Engineer: The target is the toxin component of a Streptomyces Fic family toxin-antitoxin system: MTHHLDLSQLLWTAEQVPGDPQADDLGVLIAGSARTQARACNHEVYGSVPLKAAALMQTLALLAPLERSNKAFAFASARAFMKANGLRLQPPPDELRKVLASIAPGAAGVRALSEHLHRWAQR

The starting antibody Fv, numbered sequentially along each chain, is: VH: QVQLVQSGAEVKKPGASVKVSCKGSGYDSDIYSIHWVRQAPGQRLEWIGEIDPLFPFDKYNQKFKGRVTLTVDISASTAYMELSSLRSEDTAVYYCARKEGPGRLGIWGQGTLVTVSS VL: DVVMTQSPLSLPVTPGEPASISCRSSQSFSSSRRLRRLNWYLQKPGQSPQLLIYGASNRASGVPDRFSGSGSGTDFTLKISRVEAEDVGVYYCMQGAEYPYTFGQGTKVEIK

A model of the two together, with the target as the first chain:
Amino acid sequence: MTHHLDLSQLLWTAEQVPGDPQADDLGVLIAGSARTQARACNHEVYGSVPLKAAALMQTLALLAPLERSNKAFAFASARAFMKANGLRLQPPPDELRKVLASIAPGAAGVRALSEHLHRWAQR
Amino acid sequence: QVQLVQSGAEVKKPGASVKVSCKGSGYDSDIYSIHWVRQAPGQRLEWIGEIDPLFPFDKYNQKFKGRVTLTVDISASTAYMELSSLRSEDTAVYYCARKEGPGRLGIWGQGTLVTVSS
Amino acid sequence: DVVMTQSPLSLPVTPGEPASISCRSSQSFSSSRRLRRLNWYLQKPGQSPQLLIYGASNRASGVPDRFSGSGSGTDFTLKISRVEAEDVGVYYCMQGAEYPYTFGQGTKVEIK
């Protein structure tokens, strides 16, 4: 059973990022959570924990729901999602920064992001 | 167990600079924001600034603008605070501390005495 | 900057007696978000500060239950129900809701 993050857990996660940002757009937080639960034609759209976490991370990084530190928040949220599902993320810091910088409209898709998260995950 | 270990005491002359190190150990310290706080003799604690080791974020107390530089060497798990144009009023114990929650400093280094005397 | 004002600045106590320290802020901490960033620290002689109370009323890990915090708005109180010899040191209230983070003047608690 996959554990998903709700609005209150995402707000709590935002308290962990540098700069102590306030949320400007709660709708994006709700949308990111809902994206991890997406189903179509009786199938989960995102079929693995890393893929769901990547979908969450991409949504938060692109739509930027906090007043600042949104890329840090996107990673912290993916890390919290993975941890809730029994996986610890341990990325090399310089690789993490490069991957987060690559998140842009029309750039790396959710699948490509999930491959990074899968590679960084430890049970 | 988490520890922050700071560099040793320094004696400096007015106008010089000092660079204090803060090394994390026993934990993955390269992911957490590091704050710097000082305490002059007989005075209250005074917040200097904050730096994040992973993301380009730093914040400084305006009192020190232009004189303080915070940096991080991620590979060494070490944060640095450099204070320039030292004055006798800068004589204090300088602490590094790790964020442990919202607006909350939990793990502190042992402190580094910096003495500025003519 | 948010100014934190403590009273008293010196508090000699007899072991076993209660102690109370007041902290007043120049800005309100009425919202839950701001209140969660109101903290108390203890600096024992020769040591670094240590977190004692966070969010105005929550004891940090390992802190004895003789310590309690309360308050809202601009007025906050730290109480020690029965002071012990190991409680000597300087107590600081601190706010982390606005940059720069600011501390009170400190209250020196000592055995008389």

Analyst: All structures and outcomes here are computed predictions, and none has been tested experimentally.

Engineer: How does the heavy-chain mutation H:P102R affect the thermodynamic favourability of binding?

Analyst: It is predicted to go down sharply. H:Pro102, in CDR-H3, rests against target Glu15. With arginine there is no reliable bound pose, so contacts cannot explain the loss. The starting design remains the running best.

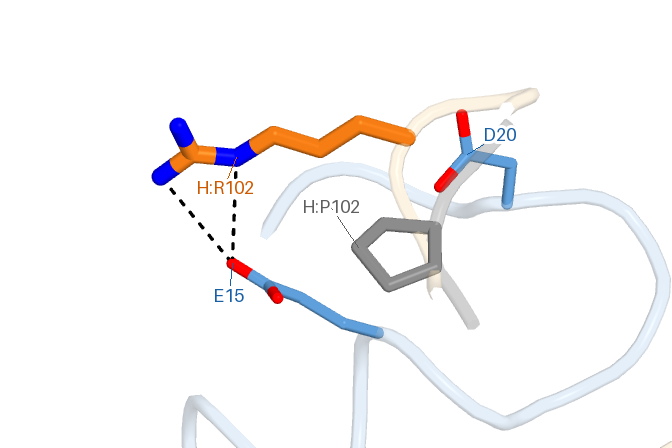
H:P102R near target Glu15 and Asp20, with the old side chain gray, the new one orange and target residues blue. The close-ups each come from a single predicted structure, whose polar contacts are dashed; the text follows the consensus of the predictions, so the two can differ.

Engineer: I'm deciding whether to order H:K99R. Does it bind better or worse than the running best?

Analyst: Better; predicted binding improves, and the mutation is kept. In CDR-H3, H:Lys99 hydrogen-bonds to the backbone of target Glu15 and Val17. Arginine bonds to that of Glu15 and Gln16, while light-chain L:Arg37 gains a salt bridge to target Glu15. Arginine's broad, hydrogen-donating guanidinium group may suit this run of carbonyls.

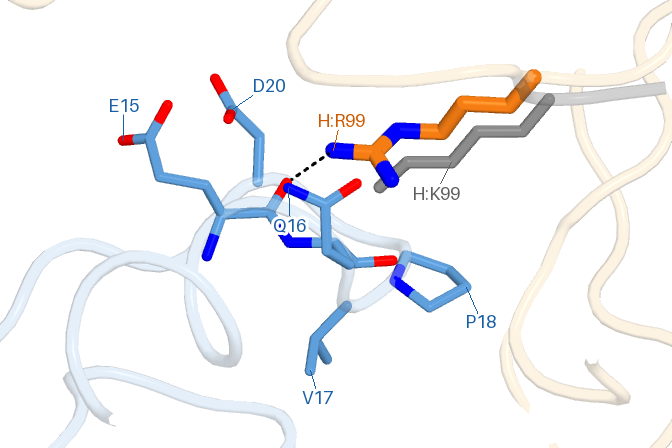
H:K99R with target Glu15, Gln16, Val17, Pro18 and Asp20.

Engineer: Does L:R33Y make this a better or a worse binder?

Analyst: A far worse one, by prediction, so arginine stays. At this CDR-L1 position, tyrosine still touches target Gln22 and bonds to the Asp20 backbone, but cannot form arginine's salt bridge with Asp20. L:Arg37 also loses its bridge to target Glu15. A new backbone hydrogen bond from H:Gly103 to target Asp20 apparently cannot compensate.

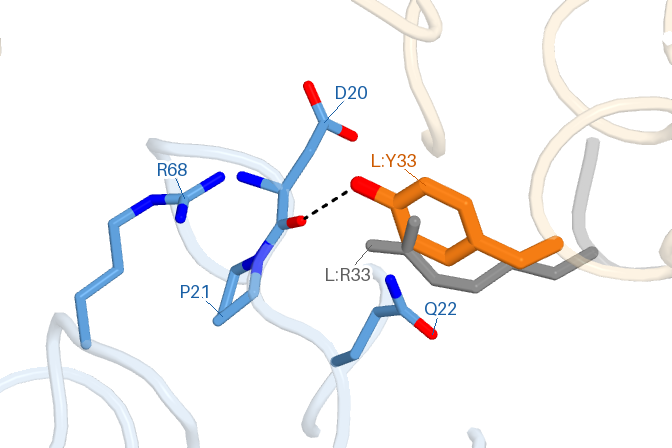
L:R33Y with target Asp20, Pro21, Gln22 and Arg68.

Engineer: Following H:I31N, H:Y32I, H:F55L and H:P102N, how does the binder compare with the running best?

Analyst: It is predicted to bind far worse and is dropped. The pose shifts. H:Ile31 lies against target Phe75 and Arg79, whereas asparagine meets Gln16. Leucine trades the contacts of H:Phe55 with target Ala72, Leu96 and Leu100 for Pro18 and Phe75. Neither H:Ile32 nor H:Asn102 holds a steady contact. Poorer hydrophobic coverage may matter, but no single mutation can be blamed.

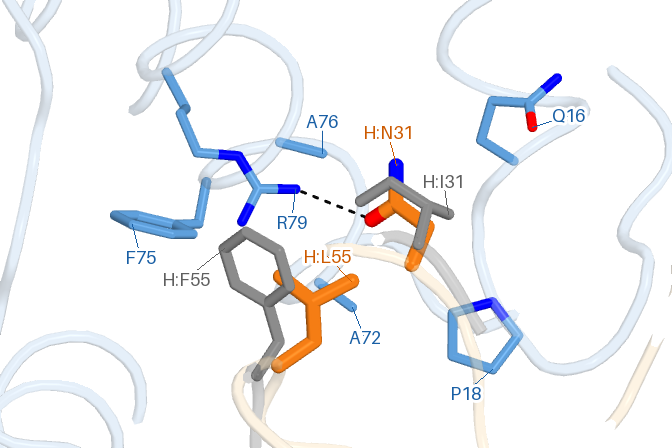
H:F55L and H:I31N, with the old binder laid onto the new pose, near target Gln16, Pro18, Ala72, Phe75 and Arg79.

Engineer: Is H:S33P an upgrade?

Analyst: No, a predicted downgrade, so serine stays. H:Ser33, in CDR-H1, sits against target Pro18. Proline loses that contact, and L:Arg37 stops packing against target Asp20. Proline's constrained backbone may distort the loop.

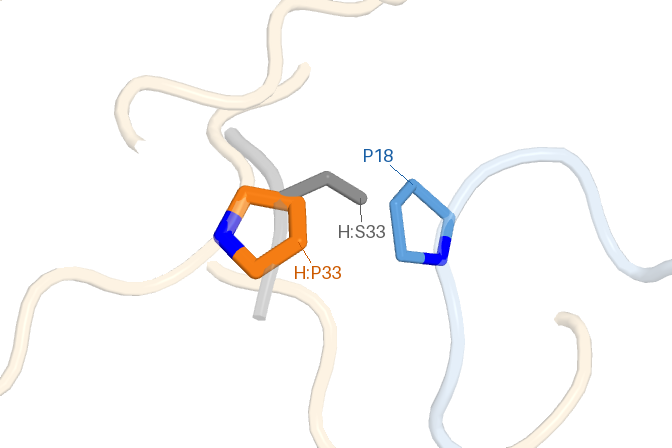
H:S33P with target Pro18.

Engineer: True or false: H:P56E would cost the binder some binding.

Analyst: False; it gains predicted binding and is carried forward. H:Pro56, in CDR-H2, has no lasting contact, while glutamate pairs with target Arg97, a charge match that plausibly explains the gain. H:Phe57 also reaches target Arg68, although H:Asp52 leaves target Pro18 and L:Arg33 loses its salt bridge to target Asp20. That bridge alone therefore may not explain the L:R33Y result.

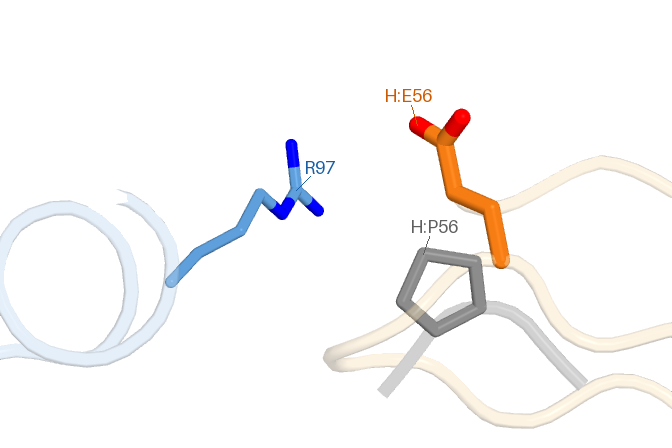
H:P56E with target Arg97.

Engineer: What does L:G96T do to the favourability of binding?

Analyst: It goes down in the model, so glycine stays. Either residue at this CDR-L3 position only grazes target Asp20. H:Asp52 regains target Pro18, but H:Arg99 loses a salt bridge it makes with target Asp20 in the running best, suggesting an indirect cost of the added bulk.

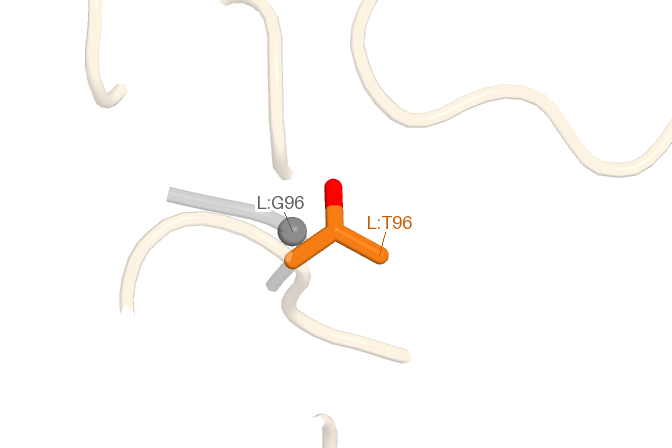
L:G96T, with no target residue close enough to be drawn.

Engineer: If I order H:F55G, H:F57Y, H:G106S and L:A97L together, should I expect better or worse binding?

Analyst: Better; computed binding improves, and all four are kept. In CDR-H2, glycine gives up the contacts of H:Phe55 with target Lys71, Ala72 and Leu100. H:Tyr57 retains target Gly19 and Arg68 and adds Pro18. The other two positions have no steady contact before or after. Elsewhere, H:Tyr27 reaches target Gln90 and H:Asp52 regains Pro18, while H:Arg99 loses Pro18 and its bond to the target's Gln16 backbone. Credit belongs to the set.

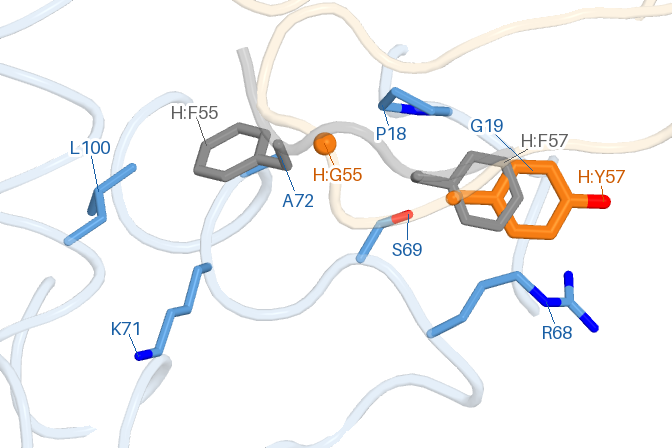
H:F57Y and H:F55G with target Pro18, Gly19, Arg68, Lys71, Ala72 and Leu100.

Engineer: Does H:L54I turn this into a better or a worse binder?

Analyst: Neither; predicted binding stays comparable, and leucine remains. This CDR-H2 side chain moves from target Leu96 to Ala72 and Leu100, apparently an even exchange of hydrophobic contacts. H:Glu56 gains hydrogen bonds to the backbone of target Lys71 and Ala72, while H:Tyr27 leaves target Gln90.

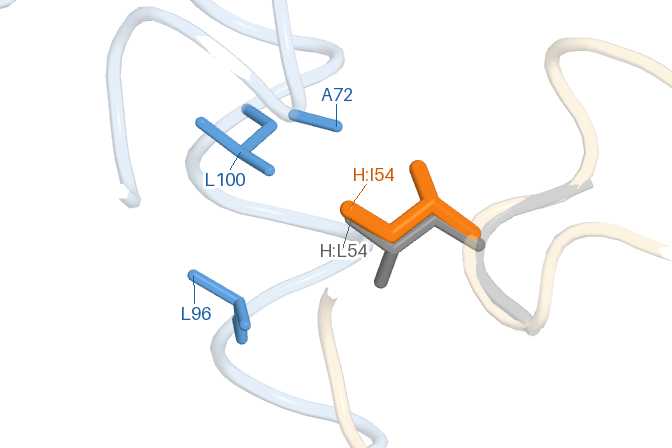
H:L54I with target Ala72, Leu96 and Leu100.

Engineer: Following H:L54V, how does binding compare with the running best?

Analyst: It is modelled as far worse, so valine is rejected. It touches target Leu100 instead of Leu96. Some neighbours gain contacts, but H:Asp30, H:Ile31 and H:Asp52 lose target Leu96, Ala76 and Pro18, respectively. Isoleucine is also beta-branched and is tolerated, so valine's smaller size is the likelier problem.

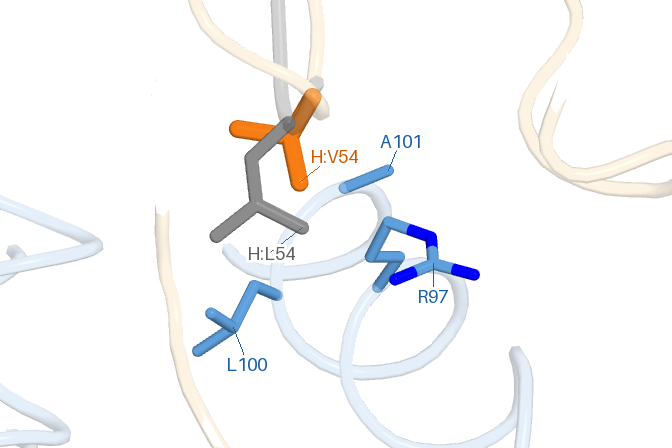
H:L54V, with the old binder laid onto the new pose, near target Arg97, Leu100 and Ala101.

Engineer: Is combining H:Y32T, H:E56S, H:R99N and L:Y99S an upgrade?

Analyst: No, a large predicted downgrade, and none is kept. The variant cannot be placed on the target with confidence. In the running best, H:Arg99 bonds to the backbone of target Glu15 and Val17 and pairs with Asp20, while the other three residues only brush the target. That makes losing arginine a suspect, though this trial does not isolate it.

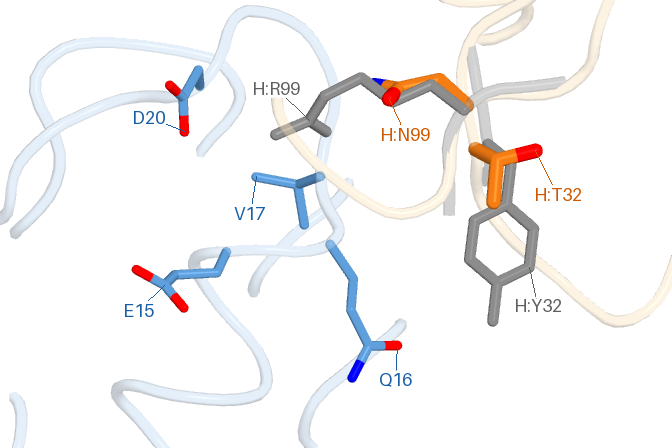
H:R99N and H:Y32T, with the variant laid onto the earlier pose, near target Glu15, Gln16, Val17 and Asp20.

Engineer: True or false: H:I31F would cost some binding.

Analyst: True, predicted binding drops, and isoleucine stays. H:Ile31, in CDR-H1, nestles against target Phe75 and Ala76, whereas phenylalanine meets Leu96. The ring may be too bulky for the original spot, and new bonds from H:Glu56 to the backbone of target Lys71 and Ala72 do not seem to offset that.

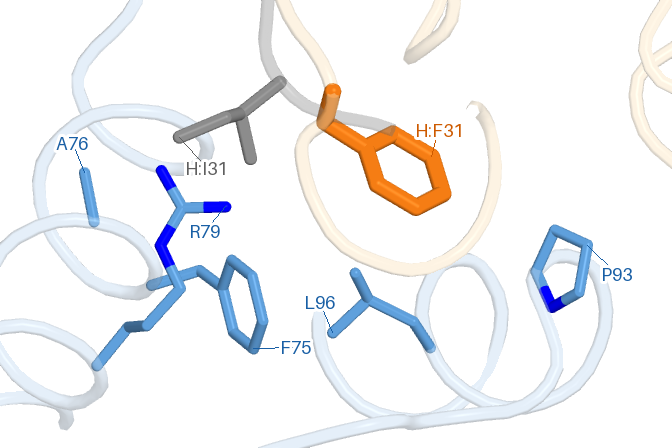
H:I31F with target Phe75, Ala76, Arg79, Pro93 and Leu96.

Engineer: How is the favourability of binding affected by H:R99T?

Analyst: It falls steeply in the prediction, so arginine stays. No dependable pose emerges to inspect. Still, short, neutral threonine cannot replace the salt bridge to target Asp20 and probably cannot reach the Glu15 and Val17 backbone. This time the loss traces to that one position.

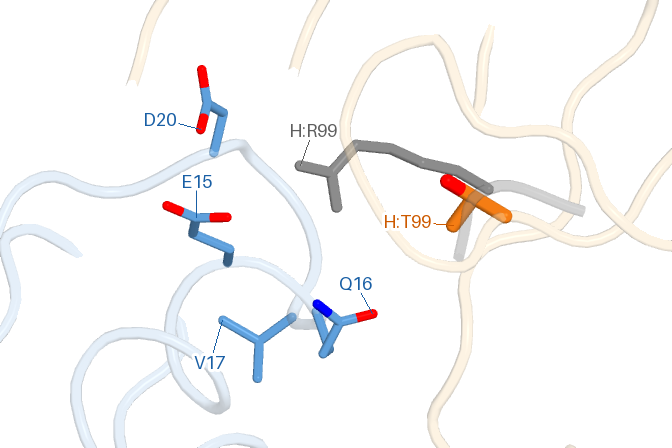
H:R99T with target Glu15, Gln16, Val17 and Asp20.

Engineer: I'm considering ordering H:P53N. Does it bind better or worse?

Analyst: Better; modelled binding improves, making this the running best. Neither residue at this CDR-H2 position steadily touches the target. However, H:Ser29 gains hydrogen bonds to target Arg79 and the Leu89 backbone, plus contact with Gln90, while H:Asp30 and H:Ile31 lose target Leu96 and Ala76, respectively. Replacing proline may let the neighbouring loops settle differently.

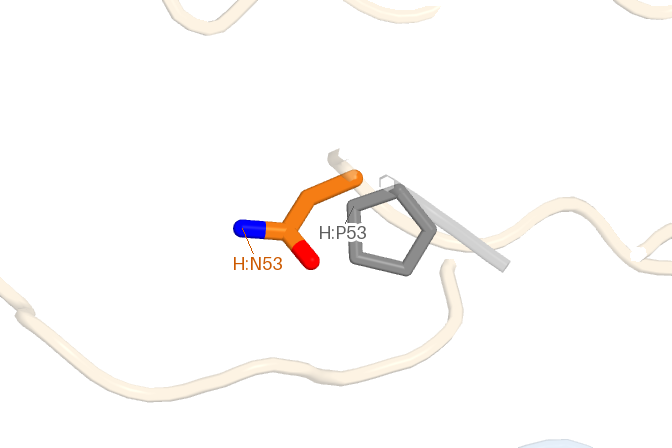
H:P53N, with no target residue close enough to be drawn.

Engineer: Would H:R104K make a better or a worse binder?

Analyst: Neither; it is expected to stay comparable and is not adopted. This CDR-H3 position keeps its positive charge and has no persistent target contact with either side chain.

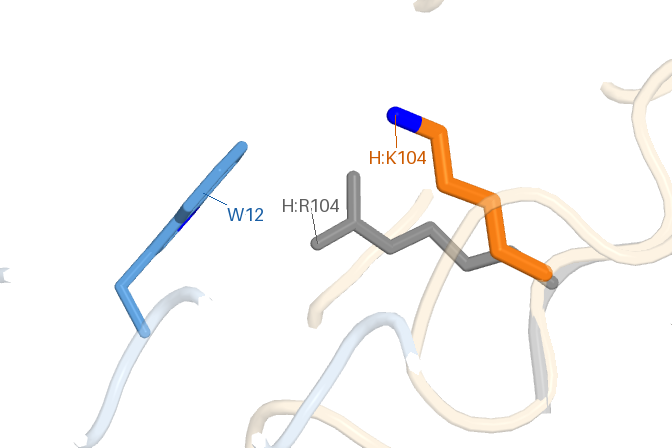
H:R104K with target Trp12.

Engineer: After H:Y27L, how does the binder compare with the running best?

Analyst: It binds comparably in the model, and tyrosine stays. H:Tyr27, in CDR-H1, leans on target Gln90 and bonds to its backbone; leucine does neither. H:Ser29 switches its hydrogen bonding from target Arg79 and Leu89 to Gln90, which may partly compensate.

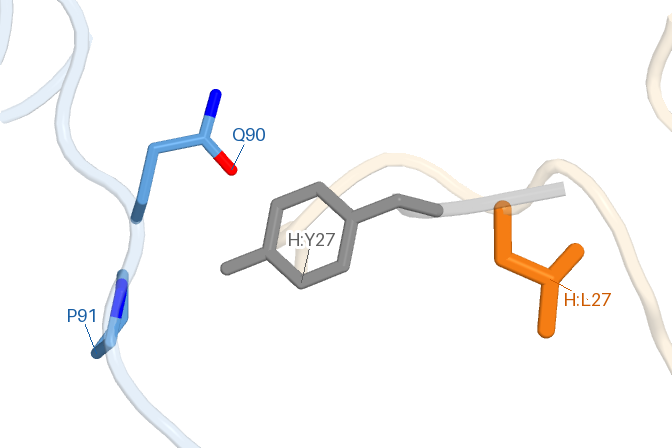
H:Y27L with target Gln90 and Pro91.

Engineer: Is the set H:Y27Q, H:L54I, H:R99L and H:P102K an upgrade?

Analyst: No, a large predicted downgrade, and it is discarded. The pose shifts. H:Gln27 loses target Gln90, and H:Ile54 only skims target Arg97 and Leu100, where leucine lies against Pro93, Leu96 and Arg97. H:Leu99 touches target Pro18 and Gly19 but lacks arginine's hydrogen bonds and salt bridge. H:Lys102 replaces proline's contact with target Glu15 with a bond between backbones. H:Glu50 and L:Arg33 gain salt bridges, while H:Ser29 loses its contacts. Removing H:Arg99 fits the earlier losses, but is not isolated here.

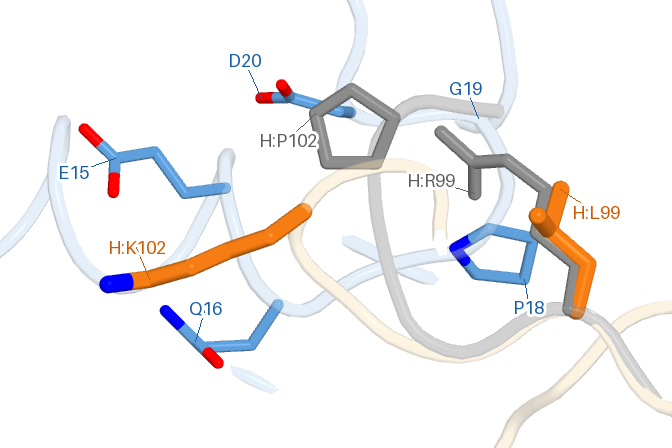
H:R99L and H:P102K, with the old binder laid onto the new pose, near target Glu15, Pro18, Gly19 and Asp20.

Engineer: Which design is best overall?

Analyst: The one carrying H:P53N, H:F55G, H:P56E, H:F57Y, H:K99R, H:G106S and L:A97L. It is predicted to bind far better than the start, with a confidently modelled interface: VH: QVQLVQSGAEVKKPGASVKVSCKGSGYDSDIYSIHWVRQAPGQRLEWIGEIDNLGEYDKYNQKFKGRVTLTVDISASTAYMELSSLRSEDTAVYYCARREGPGRLSIWGQGTLVTVSS VL: DVVMTQSPLSLPVTPGEPASISCRSSQSFSSSRRLRRLNWYLQKPGQSPQLLIYGASNRASGVPDRFSGSGSGTDFTLKISRVEAEDVGVYYCMQGLEYPYTFGQGTKVEIK

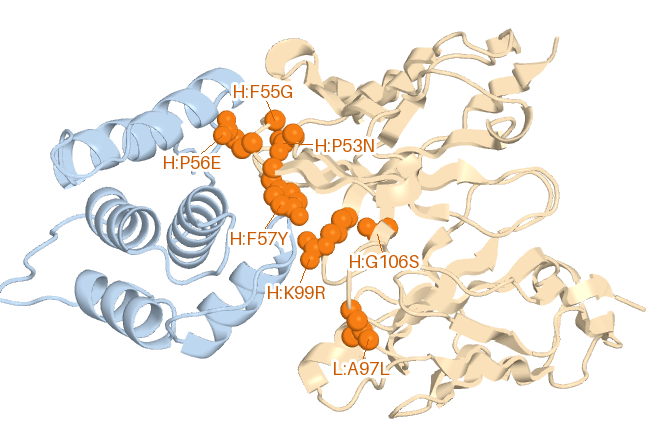
The whole final complex, with the target pale blue, the binder pale orange and side chains that differ from the start as orange spheres.

Engineer: What does this target want from a binder?

Analyst: The predictions favour positive, hydrogen-donating side chains facing the target's Glu15 to Asp20 stretch. H:Arg99 is the clearest case, bonding to that backbone and pairing with Asp20. L:Arg36 and L:Arg37 add salt bridges, and L:Arg33 is preferred over tyrosine. Around them, H:Ser33, H:Asp52 and H:Tyr57 cover target Pro18, and H:Pro102 meets target Glu15.

Against the target helices bearing Phe75 and Leu96, they favour medium-sized aliphatic side chains: H:Ile31, and H:Leu54 or isoleucine in its place. At the polar edge, H:Ser29 and H:Asp30 engage target Arg79. H:Asn53 and H:Glu56 both improve on proline, though the former seems to act indirectly and the latter's salt bridge is absent from the final interface.

They disfavour short or neutral replacements for H:Arg99, arginine in place of H:Pro102, proline in place of H:Ser33, extra bulk at H:Ile31 or L:Gly96, and shrinking H:Leu54 to valine.